Side-chain replacements in a minibinder against an Acidithiobacillus ferredoxin

The site on this ferredoxin family protein from Acidithiobacillus posed a problem of mixed chemistry. Made mostly of loops, it set valine, proline and isoleucine side chains among acidic groups and exposed backbone. A binder had to cover nonpolar surface while still supplying partners for the polar atoms beside it. Every statement about binding here, like every structure, came from computation rather than experiment.

Target sequence: MPHVITENCIMCRYGSCVDVCPVVCFHEGPNFMTIDPAECVDCGICVNACEANAIFPAAQLPPSLAHYQRLNEALSAVWPLVIEASGPLTDADAWNGAIGKLQHLVGRMNHSGG

Starting binder, 72 residues: DEIEEEFYEFKKDLAKRSPSLRRKFERHAKRLLKYAKRSEKRFRGLKLLYEITSPEEFEKILEKVIRRIAAQ

Predicted starting complex, target first:
Amino acid sequence: MPHVITENCIMCRYGSCVDVCPVVCFHEGPNFMTIDPAECVDCGICVNACEANAIFPAAQLPPSLAHYQRLNEALSAVWPLVIEASGPLTDADAWNGAIGKLQHLVGRMNHSGG
Amino acid sequence: DEIEEEFYEFKKDLAKRSPSLRRKFERHAKRLLKYAKRSEKRFRGLKLLYEITSPEEFEKILEKVIRRIAAQ
């Protein structure tokens, strides 16, 4: 079972997880980061690297966050793979721990033409 | 330098385990060295995976890494 990035990453996107992933399985959106479940090797190294504490093994995913499993899969298909994260969003620390962040997710990104 | 020494020693360990792994690692050595120099933590994570997986499992992991860094 892969690891899953969940809600607290939204609006934070610290990106330290990218730096520690040996298989480079992270995809970056405008205000969120996702794990490609097909590439994740379930090593868990990223869990303690995430300043937002947003990463769970799928087996330990709280029911209230279960929909992030599919969201990680779907967004990894359209967001660019990154080997170096863009860095924390400007207000990351202010958003860390906020609730109800799914409404703030910048949705499926159109390609540069869109 | 320190990362290059660790990289070289890792390459030697791979050669002892499998000629196939050695050949694959050598073919992509420049990219893999760059990968290691960009992040010590990432490289050491790869070495941990080497230690805890079978040769067959690690070969698949190495293929993923090579594919991902080549796509950049």
């Amino acid at each position: 079972m892969p690891h899953v990035i969940t809600e607290n990453c939204i609006m934070c996107r610290y990106g330290s997880c990218v730096d520690v992933c040996p298989v480079v399985c992270f995809h970056e959106g405008p205000n969120f980061m996702t794990i490609d479940p097909a590439e994740c090797v379930d090593c868990g190294i990223c869990v303690n690297a995430c300043e937002a504490n947003a990463i769970f093994p799928a087996a330990q995913l709280p029911p209230s966050l279960a929909h992030y499993q599919r969201l990680n899969e779907a967004l990894s298909a359209v967001w660019p793979l990154v080997i170096e994260a863009s860095g924390p969003l400007t207000d990351a620390d202010a958003w860390n721990g906020a609730i109800g962040k799914l409404q703030h997710l910048v949705g499926r990104m159109n390609h540069s033409g869109g | 330098d320190e990362i290059e020494e660790e990289f070289y020693e890792f390459k030697k360990d791979l050669a002892k385990r499998s000629p196939s792994l050695r050949r694959k690692f050598e073919r992509h050595a420049k990219r893999l060295l760059k990968y290691a120099k960009r992040s010590e933590k990432r490289f050491r994570g790869l070495k941990l995976l080497y230690e805890i997986t079978s040769p067959e499992e690690f070969e698949k992991i190495l293929e993923k890494v090579i594919r991902r860094i080549a796509a950049q």

In the starting model, the binder's helices 2 and 3 lay along target residues V18 to P22 and reached I83 and E84. Helix 4 met target V23, V24, A38 and E39, and the binder's last residue touched target I83. A script chose the replacements, all of them in the binder. Each trial was built on and compared with the template, meaning the best design up to that point.

Trial 1. With R38→F in helix 2 and L46→Q in helix 3, the binder was predicted to bind worse. R38 had formed a salt bridge with target E84, and L46 had grazed target P22. Phenylalanine could not keep the charge pairing, and glutamine brought a polar group near the proline ring. The variant had no reliable placement, and either change could have been responsible.

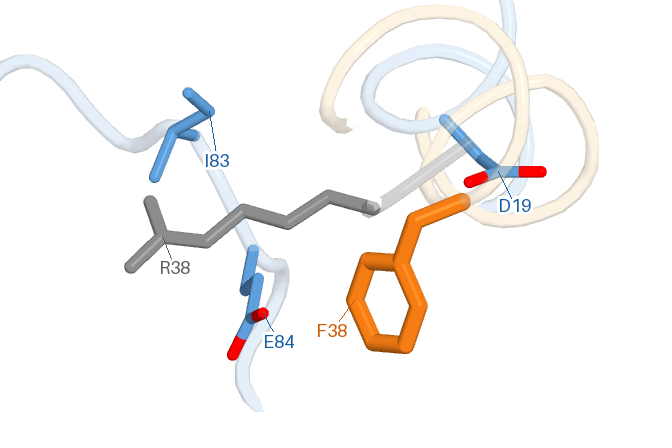
R38→F laid onto the template's pose near target D19, I83 and E84, with the old side chain gray, the new one orange and target residues blue. The close-ups each come from a single predicted structure, whose polar contacts are dashed; the description keeps to bonds found in a majority of the models.

Trial 2. R42→E, in helix 3, was computed to be unfavorable. The arginine had hydrogen-bonded to the target backbone at V18, C21 and I83 while resting against D19, C21 and P22. No dependable pose emerged for glutamate, probably because it could not donate to backbone carbonyls and placed a negative charge near target D19.

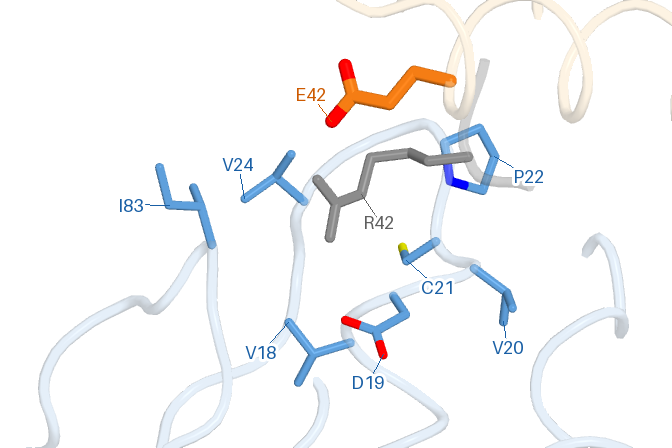
R42→E among target V18, D19, C21, P22 and I83.

Trial 3. The design carrying L46→K alone was predicted to bind worse. Leucine had touched target P22 only lightly, yet with lysine the complex could not be modelled with confidence. A charge may have been poorly tolerated beside the nonpolar ring, or leucine may have helped hold the binder's own helices together.

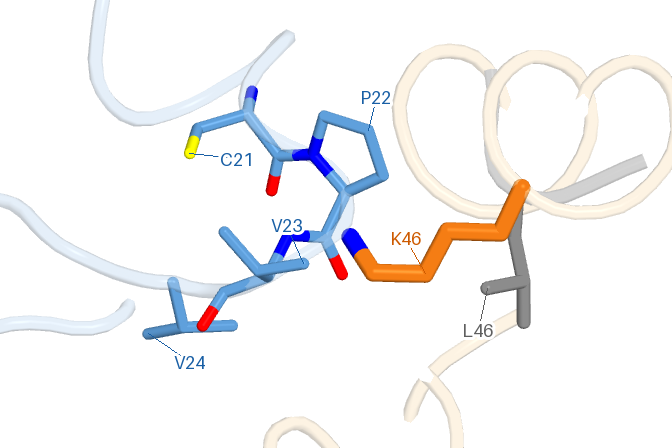
L46→K laid onto the template's pose beside target C21 to V24.

Trial 4. R42→K and G45→A, both in helix 3, were together computed to be favorable, and the variant became the template. Lysine kept the hydrogen bonds to the target backbone at V18 and I83, lost the one at C21, and lay against C21 and V24. Its own backbone bonded to that of target D19. Alanine set a methyl group on target P22, which glycine had only brushed, and may also have steadied the helix. Elsewhere, binder K41 gained contact with target D19, K64 gained contact with target V41, and L49 shifted from target V41 to C43. Binder S39 lost its bond to the D19 side chain. The credit could not be divided between the replacements.

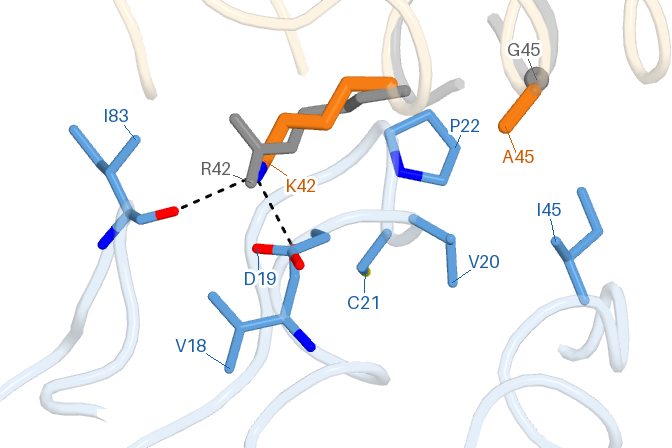
R42→K and G45→A with target V18 to P22, I45 and I83.

Trial 5. K41→E, in helix 3, gave a design predicted to bind worse. The lysine had lain across target D19 and V20. The variant's placement was uncertain, but repulsion between glutamate and that aspartate was a plausible cause.

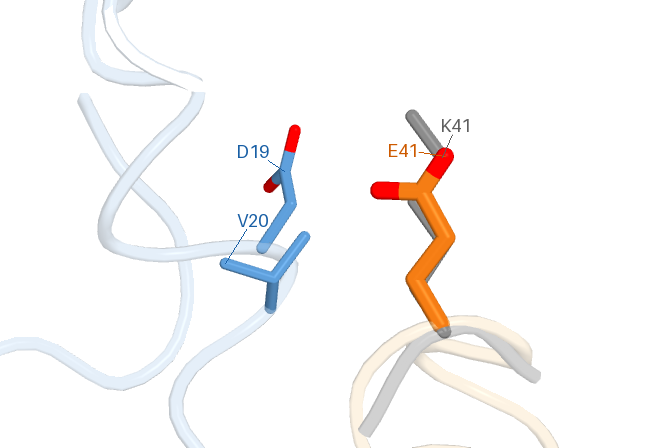
K41→E next to target D19 and V20.

Trial 6. In helix 4, K64→R was computed to be unfavorable. K64 had fitted against target V23 and V41, hydrogen-bonded to the backbone of A38 and E39, and formed a salt bridge with E39. Arginine kept the charge but yielded no trustworthy pose, suggesting that its broad, flat guanidinium group did not suit a spot that held a compact ammonium group.

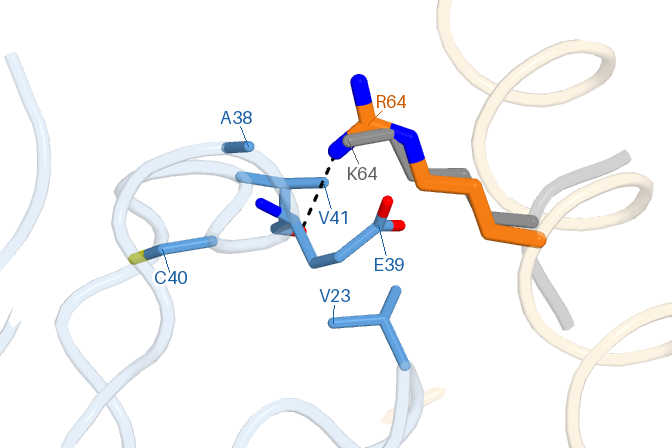
K64→R near target V23, A38, E39 and V41.

Trial 7. The combination of L49→K in helix 3 and R67→S in helix 4 was predicted to bind far worse. L49 had covered target P22 and C43, while R67 had made a salt bridge with target E39. The variant put a charge at a nonpolar contact and removed one from an ion pair. No clear binding mode remained, and the two effects could not be separated.

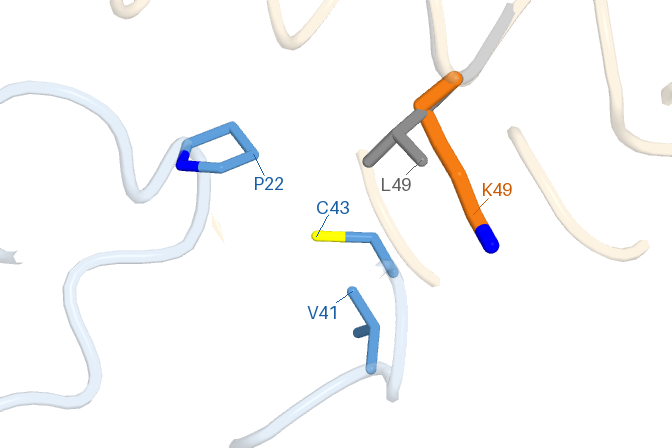
L49→K laid onto the template's pose by target P22, V41 and C43.

Trial 8. A45→P was computed to be unfavorable. Alanine had sat against target P22, whereas the proline variant found no convincing position. Proline lacks the backbone NH needed within a helix, so it may have distorted helix 3 and displaced neighboring interface residues.

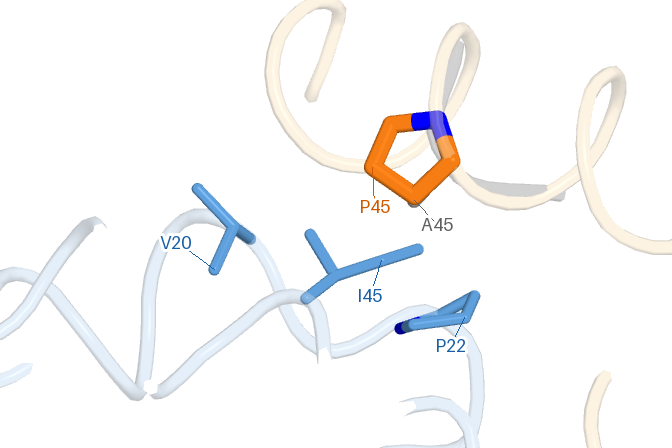
A45→P facing target V20, P22 and I45.

Trial 9. After R68→Q in helix 4, the binder was predicted to bind far better, and this replacement was carried forward. Arginine had bonded to the target backbone at V23 and V24, touched V24, E39 and L81, and formed a salt bridge with E39. Glutamine kept the V24 hydrogen bond and nestled against V23 and E39. Binder R38 gained contact with target I83, K64 with E39, and Q72 with V82, while L49 left target C43. Binder K64 and R67 already paired with target E39, so a further charge may have been worth less than the fit of a shorter, neutral donor.

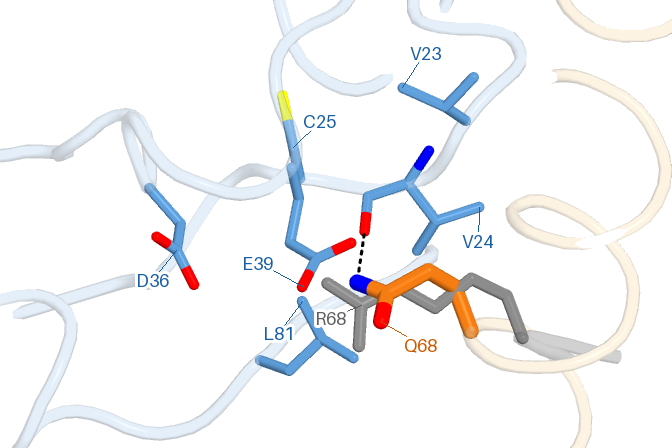
R68→Q among target V23, V24, D36, E39 and L81.

Trial 10. Y35→F in helix 2, paired with L46→A, was computed to be strongly unfavorable. Both positions had faced target P22, with Y35 hydrogen-bonding to its backbone and L46 by now resting against it. The replacements removed the tyrosine hydroxyl and most of the leucine side chain. The resulting model was too uncertain to interpret, and neither loss could be singled out.

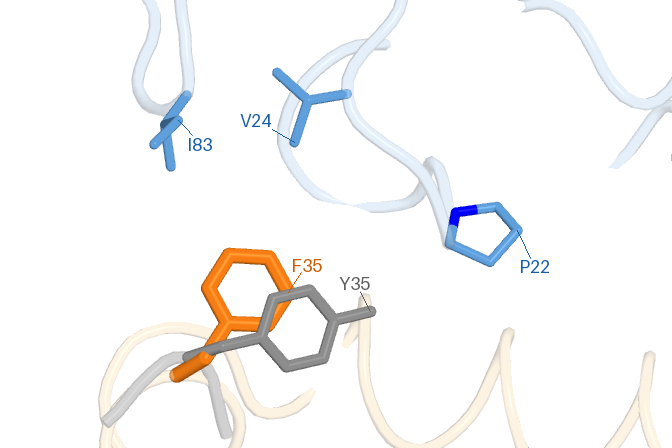
Y35→F near target P22, V24 and I83.

Trial 11. I61→A, in helix 4, left the design predicted to bind far worse. Isoleucine had only skimmed target V23 and V41, so its contacts did not explain so large an effect. The variant lacked a credible pose, perhaps because I61 had supported the binder's own core.

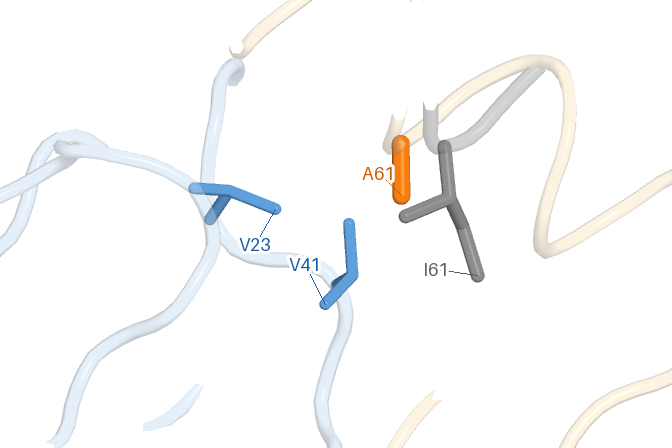
I61→A opposite target V23 and V41.

Trial 12. E57→R, also in helix 4, was computed to be strongly unfavorable. Glutamate had made no consistent target contact, whereas arginine hydrogen-bonded to the target backbone at V41 and D42. Binder K42 also gained a backbone bond to target C21, and L49 reached target C43 and I45. However, binder R38 lost both target I83 and its E84 salt bridge, and S39 lost its bond to the target D19 backbone. The new contacts may have drawn the binder away from more valuable ones.

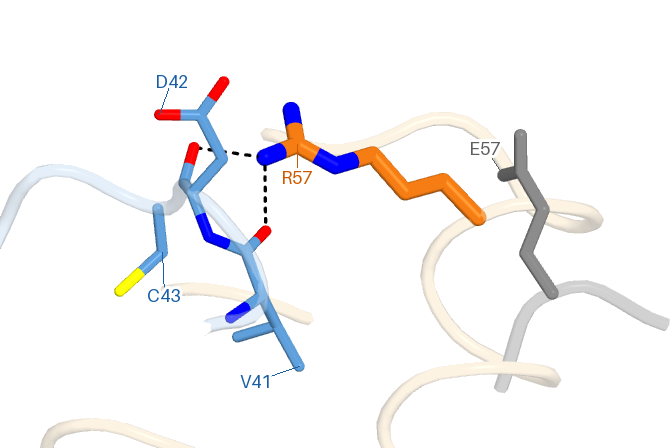
R57, from E57→R, and the original glutamate beside target V41, D42 and C43.

Trial 13. The K42→F variant was predicted to bind far worse. Lysine had bridged the target backbone at V18 and I83 while lying against V24 and I83. A bulky ring with no hydrogen-bond donor could not reproduce that bridge, which probably explained why no reliable complex was obtained.

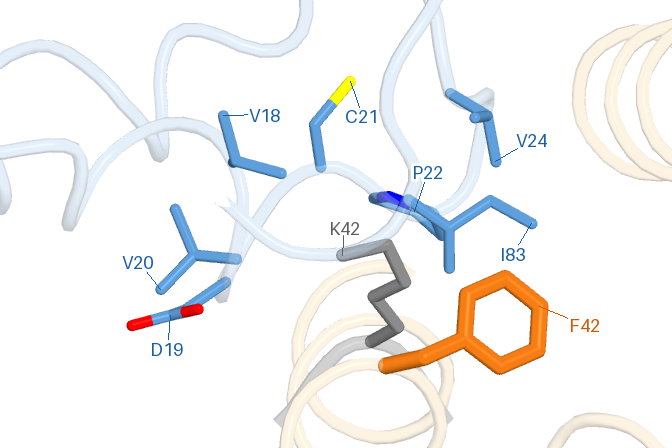
K42→F surrounded by target V18 to P22, V24 and I83.

Trial 14. K41→Y was computed to be strongly unfavorable. The lysine's contacts with target D19 and V20 gave way to an unresolved placement. Taken with trial 5, this suggested that a flexible, positive side chain suited the aspartate and valine better than an acid or a ring did.

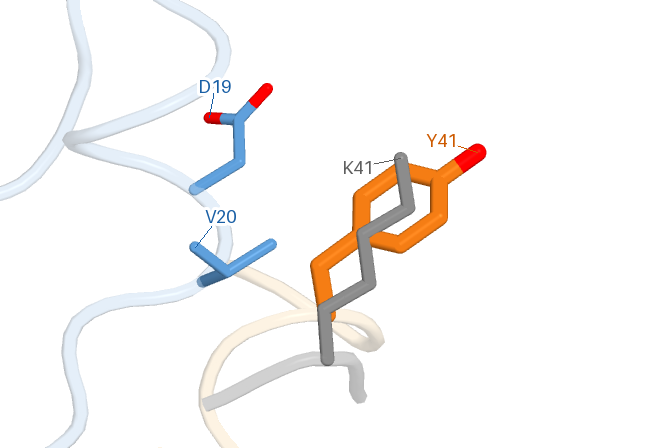
K41→Y alongside target D19 and V20.

Trial 15. K64→R, tried again on the newer template, was predicted to bind far worse. This time a pose was available. Arginine kept contact with target V23 and E39, including the E39 salt bridge and backbone bond, but lost lysine's hydrogen bond to target A38 and its contact with V41. That supported the inference that shape mattered here as well as charge.

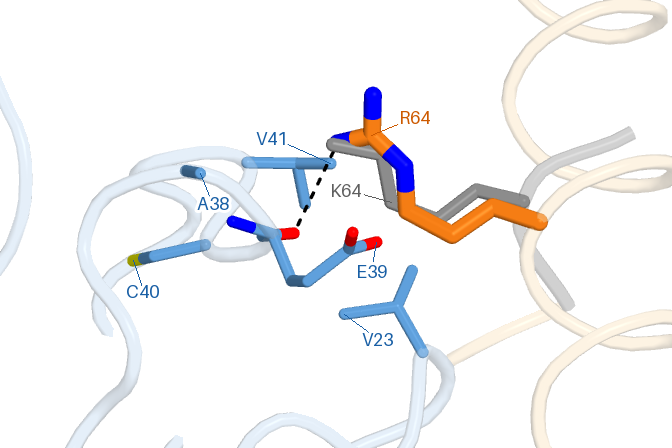
K64→R with target V23, A38, E39 and V41.

Trial 16. Together, R38→K and K41→N were computed to be strongly unfavorable. R38 had leaned on target I83 and paired with E84, and K41 had covered target D19 and V20. Both new side chains were shorter, and asparagine also lacked the charge. The binder could not be placed with any certainty, and the share of each replacement remained unknown.

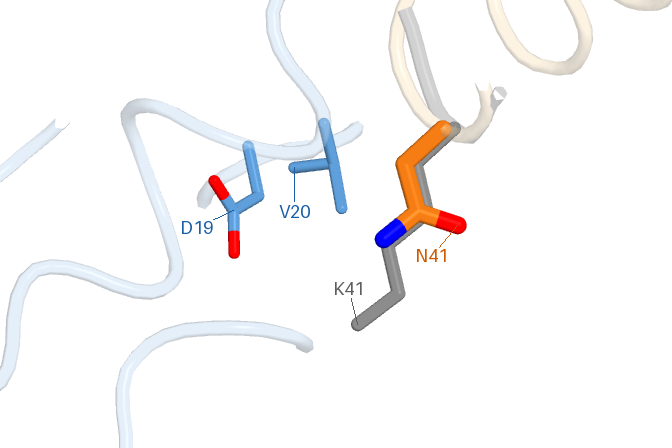
K41→N close to target D19 and V20.

Trial 17. With Q72→F at the end of the chain, the design was predicted to bind far better and became the template. Glutamine had touched target V82 and I83 and hydrogen-bonded to the I83 backbone. Phenylalanine gave up that bond but spread across target L81, V82 and I83. Covering this nonpolar stretch with an aromatic ring apparently outweighed a polar bond at the terminus.

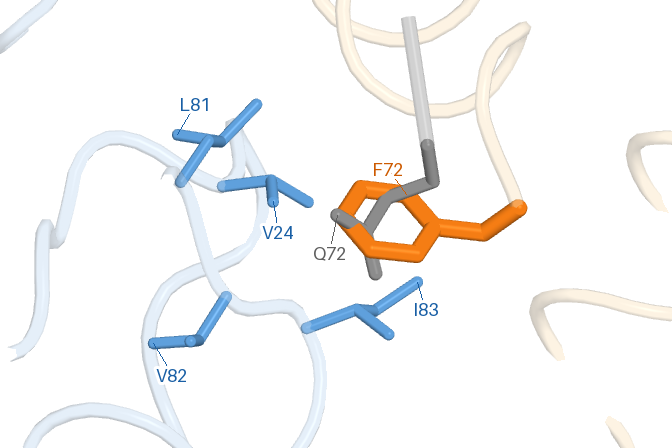
Q72→F by target V24, L81, V82 and I83.

Trial 18. K42→V was computed to be strongly unfavorable. Valine retained the backbone-to-backbone bond with target D19, but lost lysine's hydrogen bonds to target V18 and I83 and its contacts with V24 and I83. Binder Y35 gained a backbone bond to target C21 and touched V24, while Q68 exchanged contact with target V23 for V24. These adjustments did not compensate. As with glutamate and phenylalanine, the missing feature seemed to be a long side chain ending in a donor.

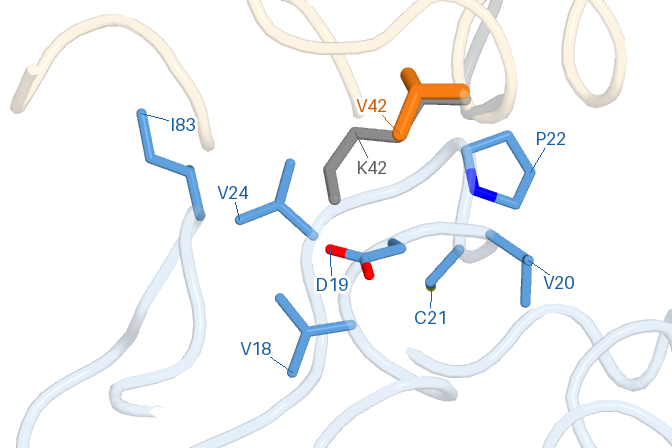
K42→V amid target V18 to P22, V24 and I83.

Trial 19. A45→L produced a design predicted to bind worse. Leucine extended alanine's contact with target P22 to V20 and I45, and binder K42 gained contact with target C21 and P22. Yet both binder S39 and K42 lost their hydrogen bonds to the target D19 backbone. The larger side chain probably wedged that part of the binder away.

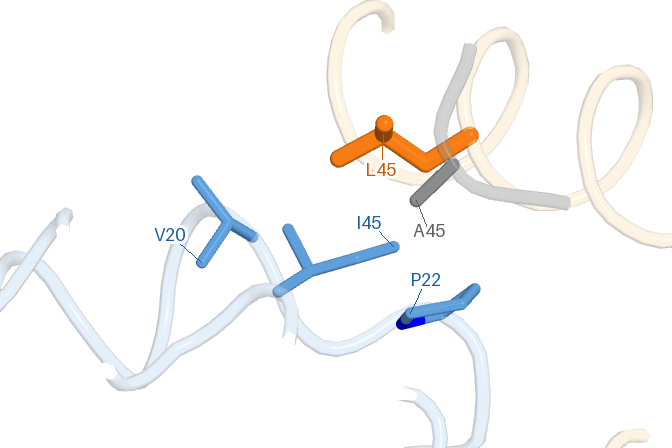
A45→L against target V20, P22 and I45.

The best design overall was that of trial 17, carrying R42→K, G45→A, R68→Q and Q72→F. It was predicted to bind far better than the starting binder, and its interface was modelled with confidence.

Final binder: DEIEEEFYEFKKDLAKRSPSLRRKFERHAKRLLKYAKRSEKKFRALKLLYEITSPEEFEKILEKVIRQIAAF

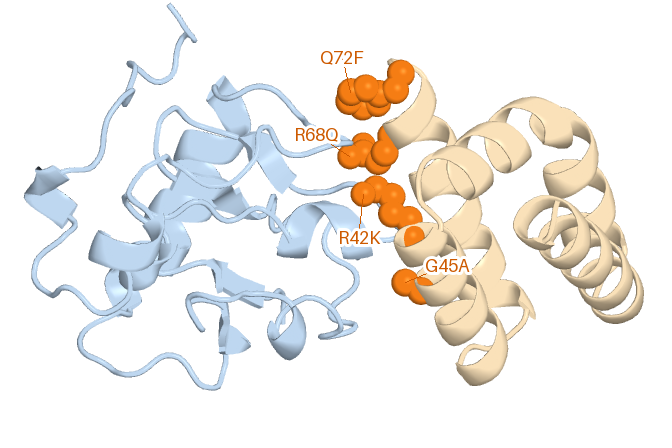
The whole final complex, with the target pale blue, the binder pale orange and side chains that differ from the start shown as orange spheres.

The predictions favored a binder that satisfied the target's exposed backbone with well-fitted donors. Binder K42 spanned target V18 and I83, K64 engaged A38 and E39, and the neutral Q68 bonded to V24. Binder S39 and Y35 added bonds to the target backbone at D19 and P22. Positive side chains lay by the target's acids, with K41 at D19, R38 at E84, and K64 and R67 at E39, although binder positions 35, 38 and 67 were never changed alone.

On the nonpolar surfaces, the predictions favored a small alanine at binder position 45, with L46 and L49 around target P22, and phenylalanine at position 72 over target L81 to I83. Binder V65 covered target V23, and the nearby I61 was worth keeping despite its slight contact. They disfavored acids or rings at binder positions 41 and 42, valine at 42, proline or extra bulk at 45, lysine at 46, and arginine at 57 or 64. Added contacts were computed to be a poor trade when they came with the loss of hydrogen bonds to the backbone of target D19.